The target is a methyltransferase type 12 domain-containing protein from Micrococcales, and the sequence used here may be just one domain of it. The site is a mostly helical surface, where a stretch near the N-terminus lies beside a later helix and the loop that follows it.

Target sequence: MGAQTNYAEYTRKMLTLVERGVDFEVDARFIDVLVPRRARILDIGCGIGNAVAALRSRGHQAFGIDPTPELFLAATALHDASWFRQINAGALFDPKLSEAGLPERFDVVLASGNVPEFLTETELQIVFDFARQRLTNFGSLVIGTSSAAPHGTAYLDELAQSHGLHVQQRFSDWHLNPFTPESPWSVSVYTVKNLRGPFEAPDGIFVLPA

The starting design was a 65-residue minibinder: MKFLAVLFTKSGGKWSADAIPVDSNEALEKVKKRFEEDKKKAEEKGLSDIEMELIVLKRSSSSSN

The predicted pose of the binder on its target:
Amino acid sequence: MGAQTNYAEYTRKMLTLVERGVDFEVDARFIDVLVPRRARILDIGCGIGNAVAALRSRGHQAFGIDPTPELFLAATALHDASWFRQINAGALFDPKLSEAGLPERFDVVLASGNVPEFLTETELQIVFDFARQRLTNFGSLVIGTSSAAPHGTAYLDELAQSHGLHVQQRFSDWHLNPFTPESPWSVSVYTVKNLRGPFEAPDGIFVLPA
Amino acid sequence: MKFLAVLFTKSGGKWSADAIPVDSNEALEKVKKRFEEDKKKAEEKGLSDIEMELIVLKRSSSSSN
Repeated sequence: MGAQTNYAEYTRKMLTLVERGVDFEVDARFIDVLVPRRARILDIGCGIGNAVAALRSRGHQAFGIDPTPELFLAATALHDASWFRQINAGALFDPKLSEAGLPERFDVVLASGNVPEFLTETELQIVFDFARQRLTNFGSLVIGTSSAAPHGTAYLDELAQSHGLHVQQRFSDWHLNPFTPESPWSVSVYTVKNLRGPFEAPDGIFVLPA
Repeated sequence: MKFLAVLFTKSGGKWSADAIPVDSNEALEKVKKRFEEDKKKAEEKGLSDIEMELIVLKRSSSSSN
């Protein structure tokens, strides 16, 4: 499925899987592990909003964007409409996005599934630029994509470096399996600083005072 | 809104979608009935290159808890 995929066809396939009860929350669970409670999260290409809703149910301040009219209508009909904006990645710096009550900073920016396959090179550059400018100092840009995507991990790492982001970790899936050159999928964690924390104890590390 | 009904039609090798907000079970049954009637008419006219699907999504109530 390339960058020129018909959105109605994609939406039909996705909604069929949702109707069958397929789990579309695995990326949300991955993100939930990476952050303390009440994190500010932007899901780029959020579809019908399953990941956003899952993160919201865990107390995070999660928002989603998707340009697809059918997906946006579904997301706002299924969930709290205030969590979503109908906008493509190319408009991430649109003042209307800022003015629409979204946080100035994010602890995570997520682009998962086949979303990186739908983005042009220019849109990917905008995503990396947005992440560099709008992530907190210890925040993460998380990209999940297939090896069949037109932009492999080497290209994404080059974009990250040119935008002042560092690849901190890479996995072969959302279940933290190791990445290898033969992996058919990658989950890449890019950071502004070369670490995701620090977090205050006991968050992540339980330490009793002496 | 209680449901979202999405009608998918494939014609000439291309899918299109039409989303219909539905506020009640009664309204949903009317949408389903109309869909079946339209699908049957297409089949009776021998429009074998037309595919039609209806997908119904229910609004989750868990976000209100």

All structures and effects on binding described here were computed, and none was measured in an experiment.

The binder faced the site with three strands. On strand 1, Leu4 rested against target Ala74, Val6 against target Leu15, and Phe8 against target Thr11, Arg12 and Leu15. On strand 2, Trp15 covered target Ala8, Glu9 and Arg12, while Ala19 met target Leu73. Strand 3 supplied a salt bridge from Glu53 to target Arg12 and set Ile55 and Leu57 against target Leu15. Binder Leu57 and the loop residue Arg59 also leaned on target Leu78. Each candidate was made from the best design up to that point, called the working design.

The first candidate, A17M, was predicted to perform far better against the target than the starting design. Binder Ala17, on strand 2, had only grazed target Ala8 and Glu70, whereas methionine settled against target Thr11 and Glu70. Its long, flexible, nonpolar side chain probably filled space that a methyl group left empty. Elsewhere, binder Leu4 gained contact with target Leu78, Ile55 with target Thr16, and Leu57 with target Glu19. This became the working design.

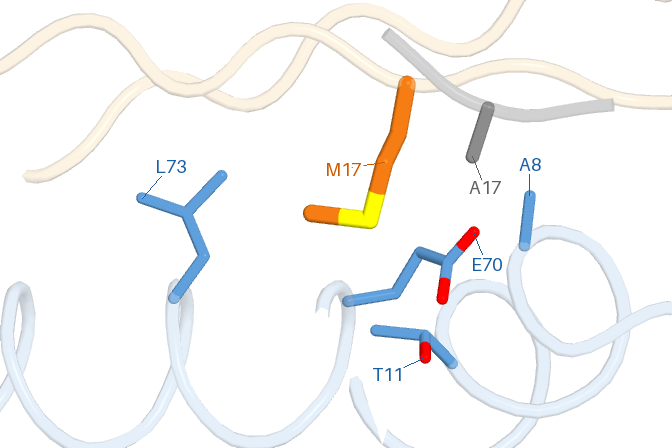
A17M beside target Ala8, Thr11, Glu70 and Leu73, with the old side chain in gray, the new one in orange and target residues in blue. In every panel, a dashed line is a polar contact in that particular model; the text counts only contacts that most of the models share.

Predicted affinity for the S61L variant stayed about the same. Ser61, in the binder's C-terminal loop, had no consistent partner, and leucine reached target His79. A contact made from a presumably mobile tail may be worth little, and the substitution was not kept.

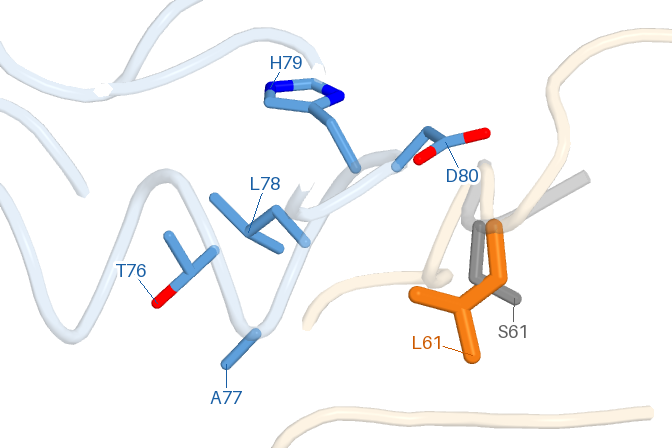
S61L with target Thr76, Ala77, Leu78, His79 and Asp80.

Modeled affinity following L57F turned out far lower. On strand 3, phenylalanine touched the same target residues as leucine had: Leu15, Val18, Glu19 and Leu78. Binder Lys14 even gained contact with target Asn6, and Met17 with target Leu73, so the contacts alone do not explain the drop. One possibility is that a broad, rigid ring suited this spot less well than a compact, branched side chain. Leucine stayed.

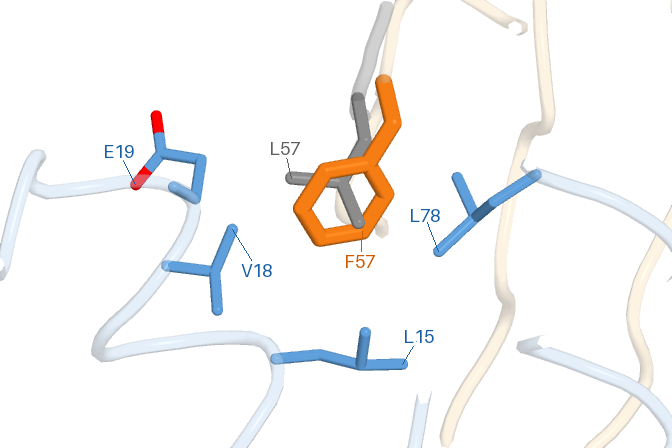
L57F among target Leu15, Val18, Glu19 and Leu78.

With K14Q, the binder was expected to rank alongside the working design. Lysine and glutamine at this strand 2 position both just brushed target Asn6, which suggests that the positive charge was doing little for the interface. The working design kept its lysine.

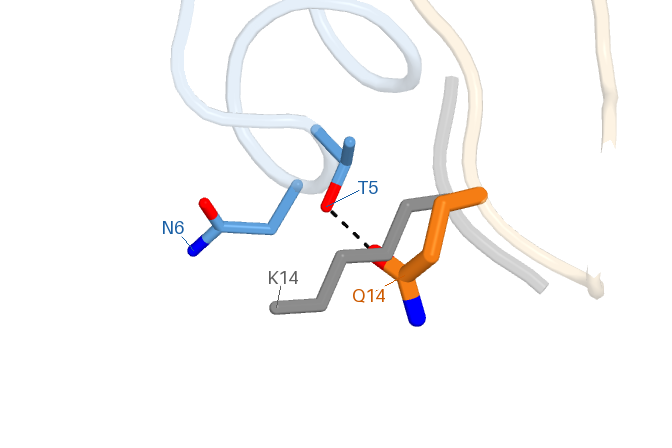
K14Q near target Thr5 and Asn6.

Against the target, the E53D variant performed on par with the working design in the predictions. Binder Glu53, on strand 3, both lay against target Arg12 and formed a salt bridge with it. Aspartate, one carbon shorter, gave up the packing but held the salt bridge, so the charge pairing may be the part that matters. Glutamate was retained.

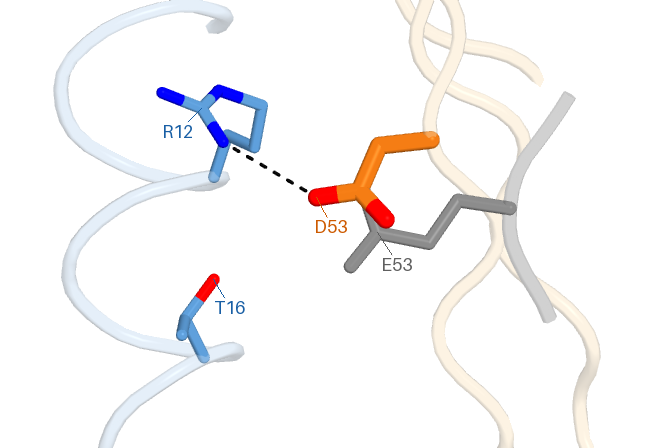
E53D with target Arg12 and Thr16.

Predicted affinity for E53W+K58V+S64E fell steeply. Beforehand, binder Glu53 had paired with target Arg12, while Lys58 on strand 3 skimmed target Leu78 and Ser64 in the tail skimmed target Arg56. The variant could not be placed reliably on the target, so its contacts are unknown. Tryptophan cannot form the salt bridge, which is a plausible cost, but the effects of the three substitutions cannot be separated. None was kept.

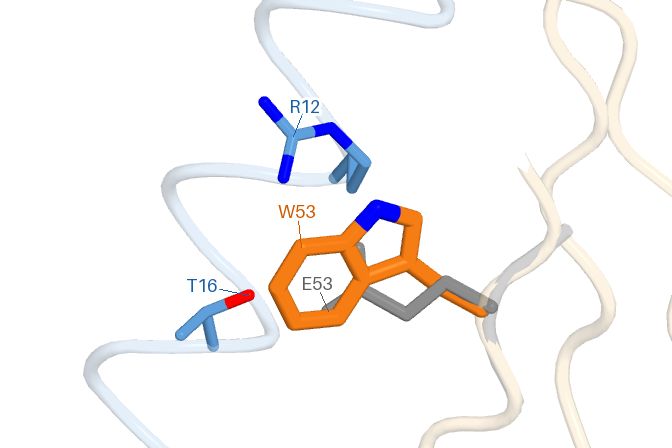
E53W near target Arg12 and Thr16, with the variant laid onto the earlier design's pose.

Computed affinity following S64I was essentially unchanged. Serine's faint contact with target Arg56 gave way to an isoleucine with no lasting partner. Nearby, binder Ser60 lost its hydrogen bonds to target His79 and the backbone of target Leu78, and rested against His79 instead. This rearrangement of the tail brought no evident benefit, and the candidate was set aside.

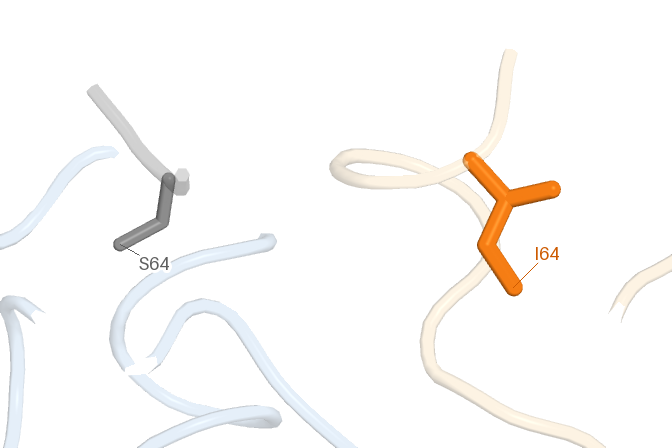
S64I, with the old binder laid onto the new pose and no target residue close enough to draw.

With L4V+A19L+R59K, the binder was predicted to rank above the working design. On strand 1, the smaller Val4 preserved leucine's contacts with target Ala77 and Leu78. On strand 2, Leu19 kept target Leu73 and extended to target Ala77. In the loop, Arg59 had donated a hydrogen bond to the backbone of target Ala77, whereas lysine only grazed that residue and Leu78. Fuller coverage of a nonpolar patch may have outweighed the lost bond, although no substitution was tested alone. All three were carried forward.

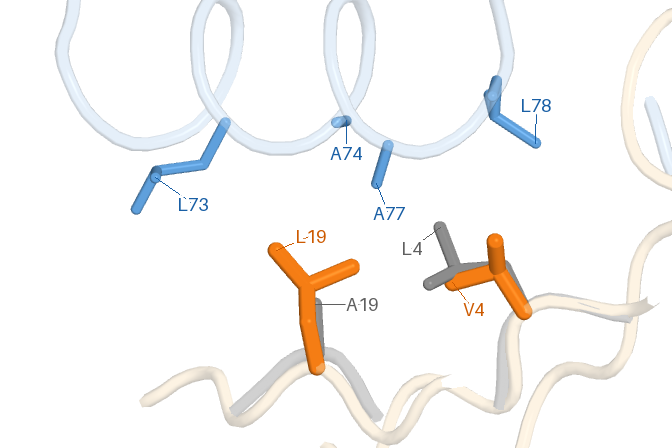
L4V and A19L against target Leu73, Ala74, Ala77 and Leu78.

The M17A+K45A+S64D variant performed worse than the working design in the modeling. Returning binder position 17 to alanine replaced the packing against target Thr11 and Glu70 with glancing contacts to Ala8 and Glu70. Position 45, on the binder's helix, had no regular partner in either form, and position 64 lost a faint touch on target Asp80. Binder Leu57 also let go of target Val18 and Glu19, and Ser60 lost its backbone-to-backbone hydrogen bond with target Leu78. Given the earlier result for A17M alone, removing methionine is the likeliest cause. The candidate was dropped.

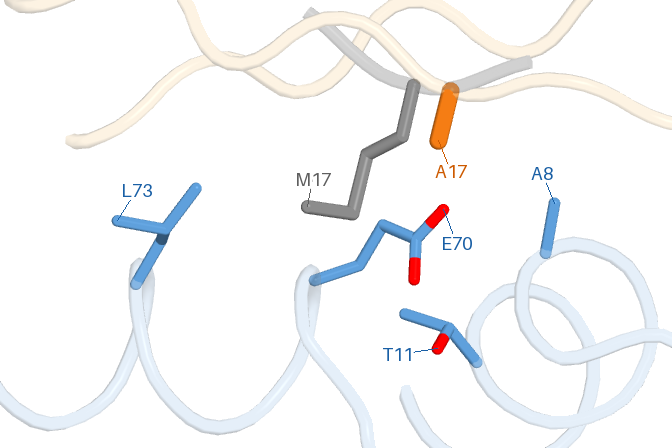
M17A with target Ala8, Thr11, Glu70 and Leu73.

Predicted affinity for the M17K variant went down sharply. Lysine lay against target Thr11 and Glu70 just as methionine had, but formed no salt bridge with the glutamate. The two side chains have similar reach, so the penalty may come from partly burying a charge without a well-placed partner. Together with the alanine results, this suggests that the position needs both length and nonpolar character. Met17 remained.

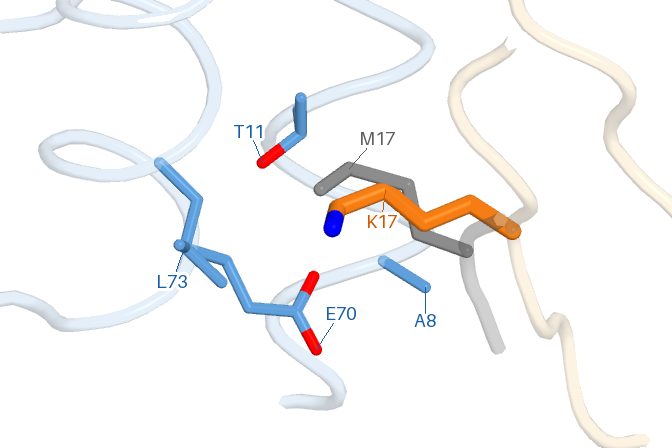
M17K beside target Ala8, Thr11, Glu70 and Leu73.

Modeled affinity following K14L turned out about the same. Binder Lys14 had no persistent contact in this working design, and leucine found target Met1. Chain ends are often mobile, which may be why this nonpolar pairing added little. It was not adopted.

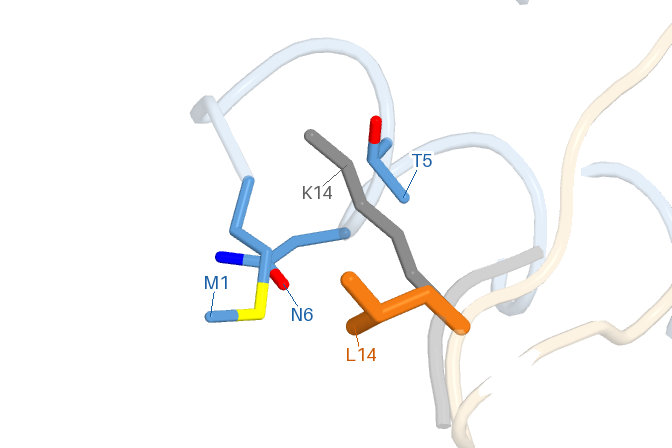
K14L near target Met1, Thr5 and Asn6.

With W15M+K59I+S60Y, the binder was expected to rank far below the working design. Binder Trp15 had spread across target Ala8, Glu9 and Arg12, and Lys59 had lightly touched target Ala77 and Leu78. Binder Ser60 had sat against target His79 and shared a backbone hydrogen bond with target Leu78. No trustworthy bound arrangement emerged for the variant. Losing the broad tryptophan ring or crowding the loop could each have contributed, and all three substitutions were discarded.

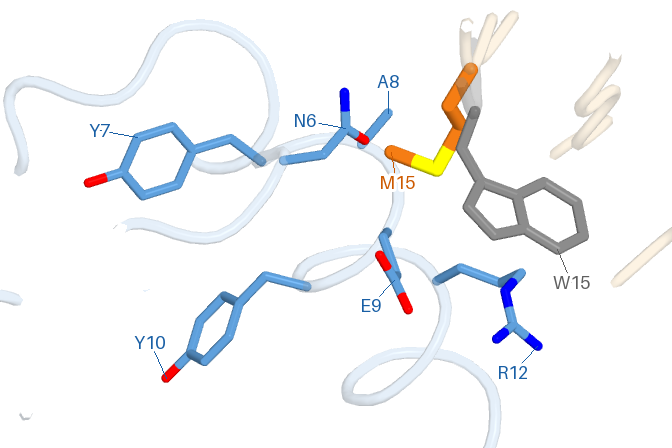
W15M with target Asn6, Tyr7, Ala8, Glu9, Tyr10 and Arg12, the variant laid onto the earlier design's pose.

Against the target, the V6F variant was predicted to perform better than the working design. Valine on strand 1 had reached only target Leu15. Phenylalanine kept that contact and added target Ala74 and Leu78, bridging nonpolar residues from both helical stretches. There was apparently room for a ring here, unlike at binder position 57, where phenylalanine had found no new partners. Phe6 joined the working design.

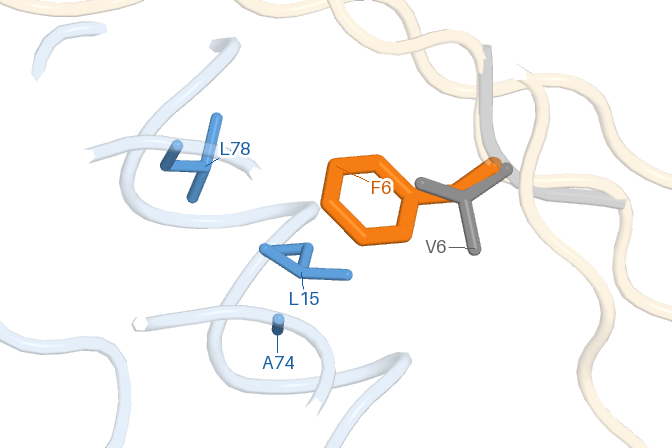
V6F among target Leu15, Ala74 and Leu78.

Predicted affinity for the K58R variant held about level. At this strand 3 position, both side chains were long and positively charged, and both made only marginal contact with target Leu78. The conservative swap was not kept.

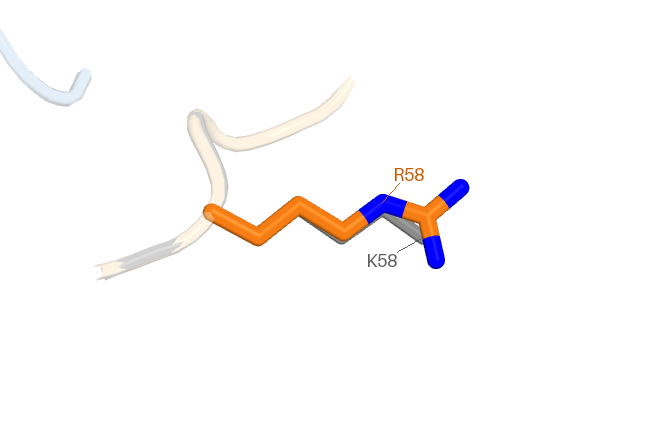
K58R, with no target residue close enough to draw.

Computed affinity following K58A turned out lower. Alanine skimmed target Leu78 much as lysine had, so the contacts offer no explanation. Since arginine was tolerated, a long or positive side chain may help indirectly, perhaps by supporting the strand or through longer-range electrostatics. Lys58 stayed.

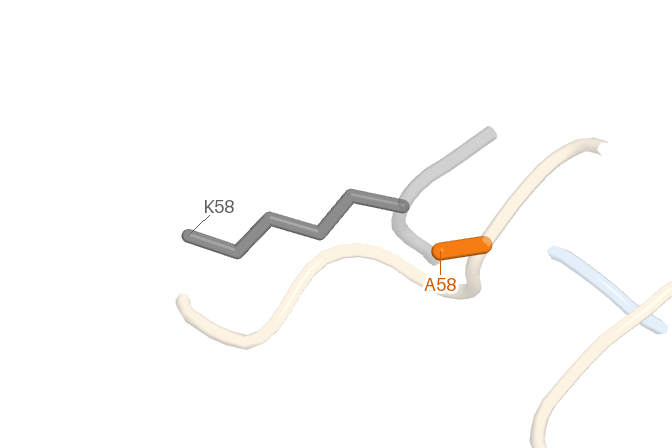
K58A, with no target residue within drawing range.

With E53N+L57Y+K58L, the binder was predicted to rank far below the working design. Asn53 reduced the salt bridge with target Arg12 to a hydrogen bond. Tyr57 kept leucine's contacts with target Val18, Glu19 and Leu78, added target Leu15, and hydrogen-bonded to the backbone of Leu15 and Glu19. Leu58 lost the faint contact with target Leu78. Elsewhere, binder Lys59 settled against target Ala77, but Val4 lost target Leu78 and Ile55 lost target Thr16 and Glu19.

An aromatic ring at 57 and removal of the lysine at 58 had each been unfavorable alone, and the missing acid may have added to the cost. Their shares here are unknown, and the working design was left as it was.

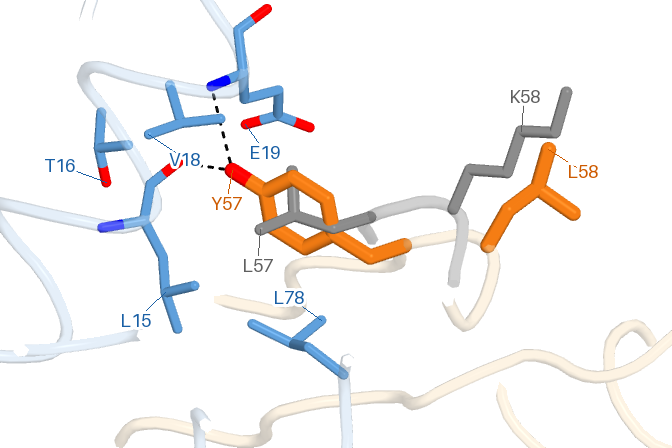
L57Y and K58L with target Leu15, Thr16, Val18, Glu19 and Leu78.

The M1N+A27E+R34K variant performed on par with the working design in the predictions. Position 1 is the binder's N-terminus, and 27 and 34 lie on its helix. None engaged the target consistently before or after, which fits the neutral result, and none was carried forward.

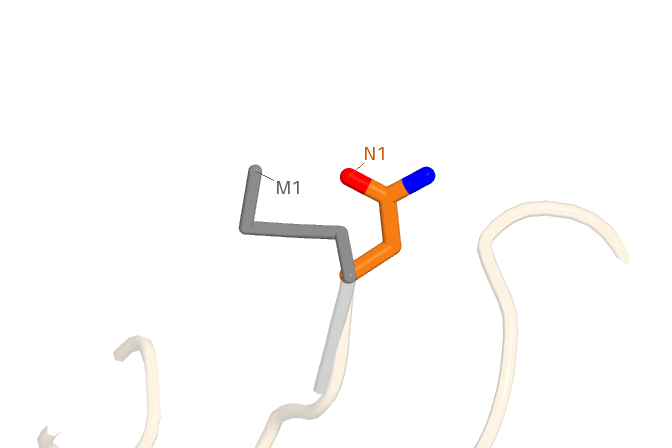
M1N on the binder, with no target residue close enough to draw.

Predicted affinity for D38E+A42V+E44D stayed about the same. These substitutions on the binder's helix exchanged acids for acids and modestly enlarged a nonpolar side chain. Neither the old nor the new residues had sustained contact with the target, and the candidate was set aside.

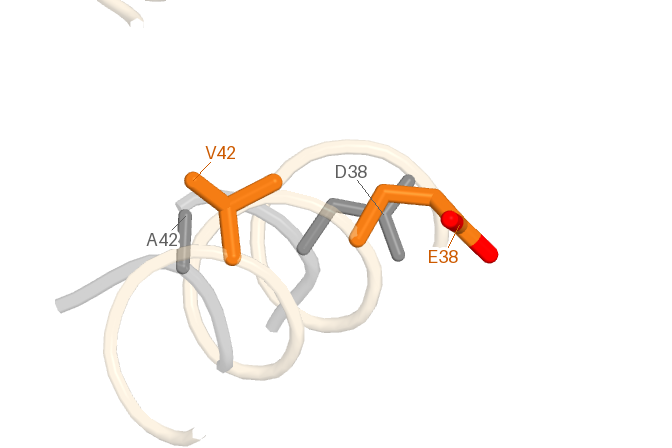
D38E and A42V, with no target residue near enough to show.

The best design overall was the one produced by V6F, carrying L4V+V6F+A17M+A19L+R59K relative to the start. It was predicted to bind far better than the starting design, and its interface was modeled with confidence.

Final sequence: MKFVAFLFTKSGGKWSMDLIPVDSNEALEKVKKRFEEDKKKAEEKGLSDIEMELIVLKKSSSSSN

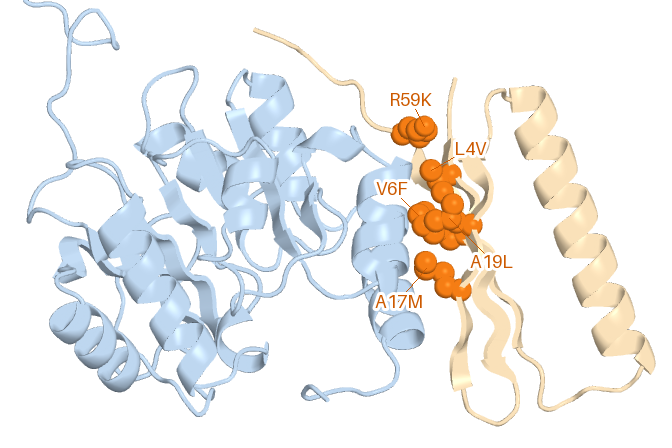
The whole final complex, with the target in pale blue, the binder in pale orange and the side chains that differ from the start as orange spheres.

For this target, the predictions favor a sheet with a nonpolar face whose side chains are sized to their spots. The clearest preferences are a long, uncharged methionine at binder position 17, against target Thr11 and Glu70, and a phenylalanine at 6, spanning target Leu15, Ala74 and Leu78. Position 57 favors leucine against target Val18, Glu19 and Leu78. Aliphatic residues at 4 and 19 cover target Leu73, Ala77 and Leu78, though their benefit was seen only together with R59K. Binder Phe8, Trp15 and Ile55 complete the face along the target's N-terminal helical stretch, but none was varied alone.

Around that face, the predictions favor an acid at binder position 53 to pair with target Arg12, and lysine or arginine at 58. In the final model, the loop sets Lys59 against target Leu78, while Ser60 hydrogen-bonds to target His79 and the Leu78 backbone. The predictions argue against alanine or lysine at 17, an aromatic ring at 57 and alanine at 58, and suggest caution in replacing Trp15, Ser60 or the acid at 53, which were lost only in combined changes. Extra nonpolar contacts at peripheral positions 14 and 61 made little difference, so the most promising place to seek predicted affinity is unfilled space between the sheet and the target's helices.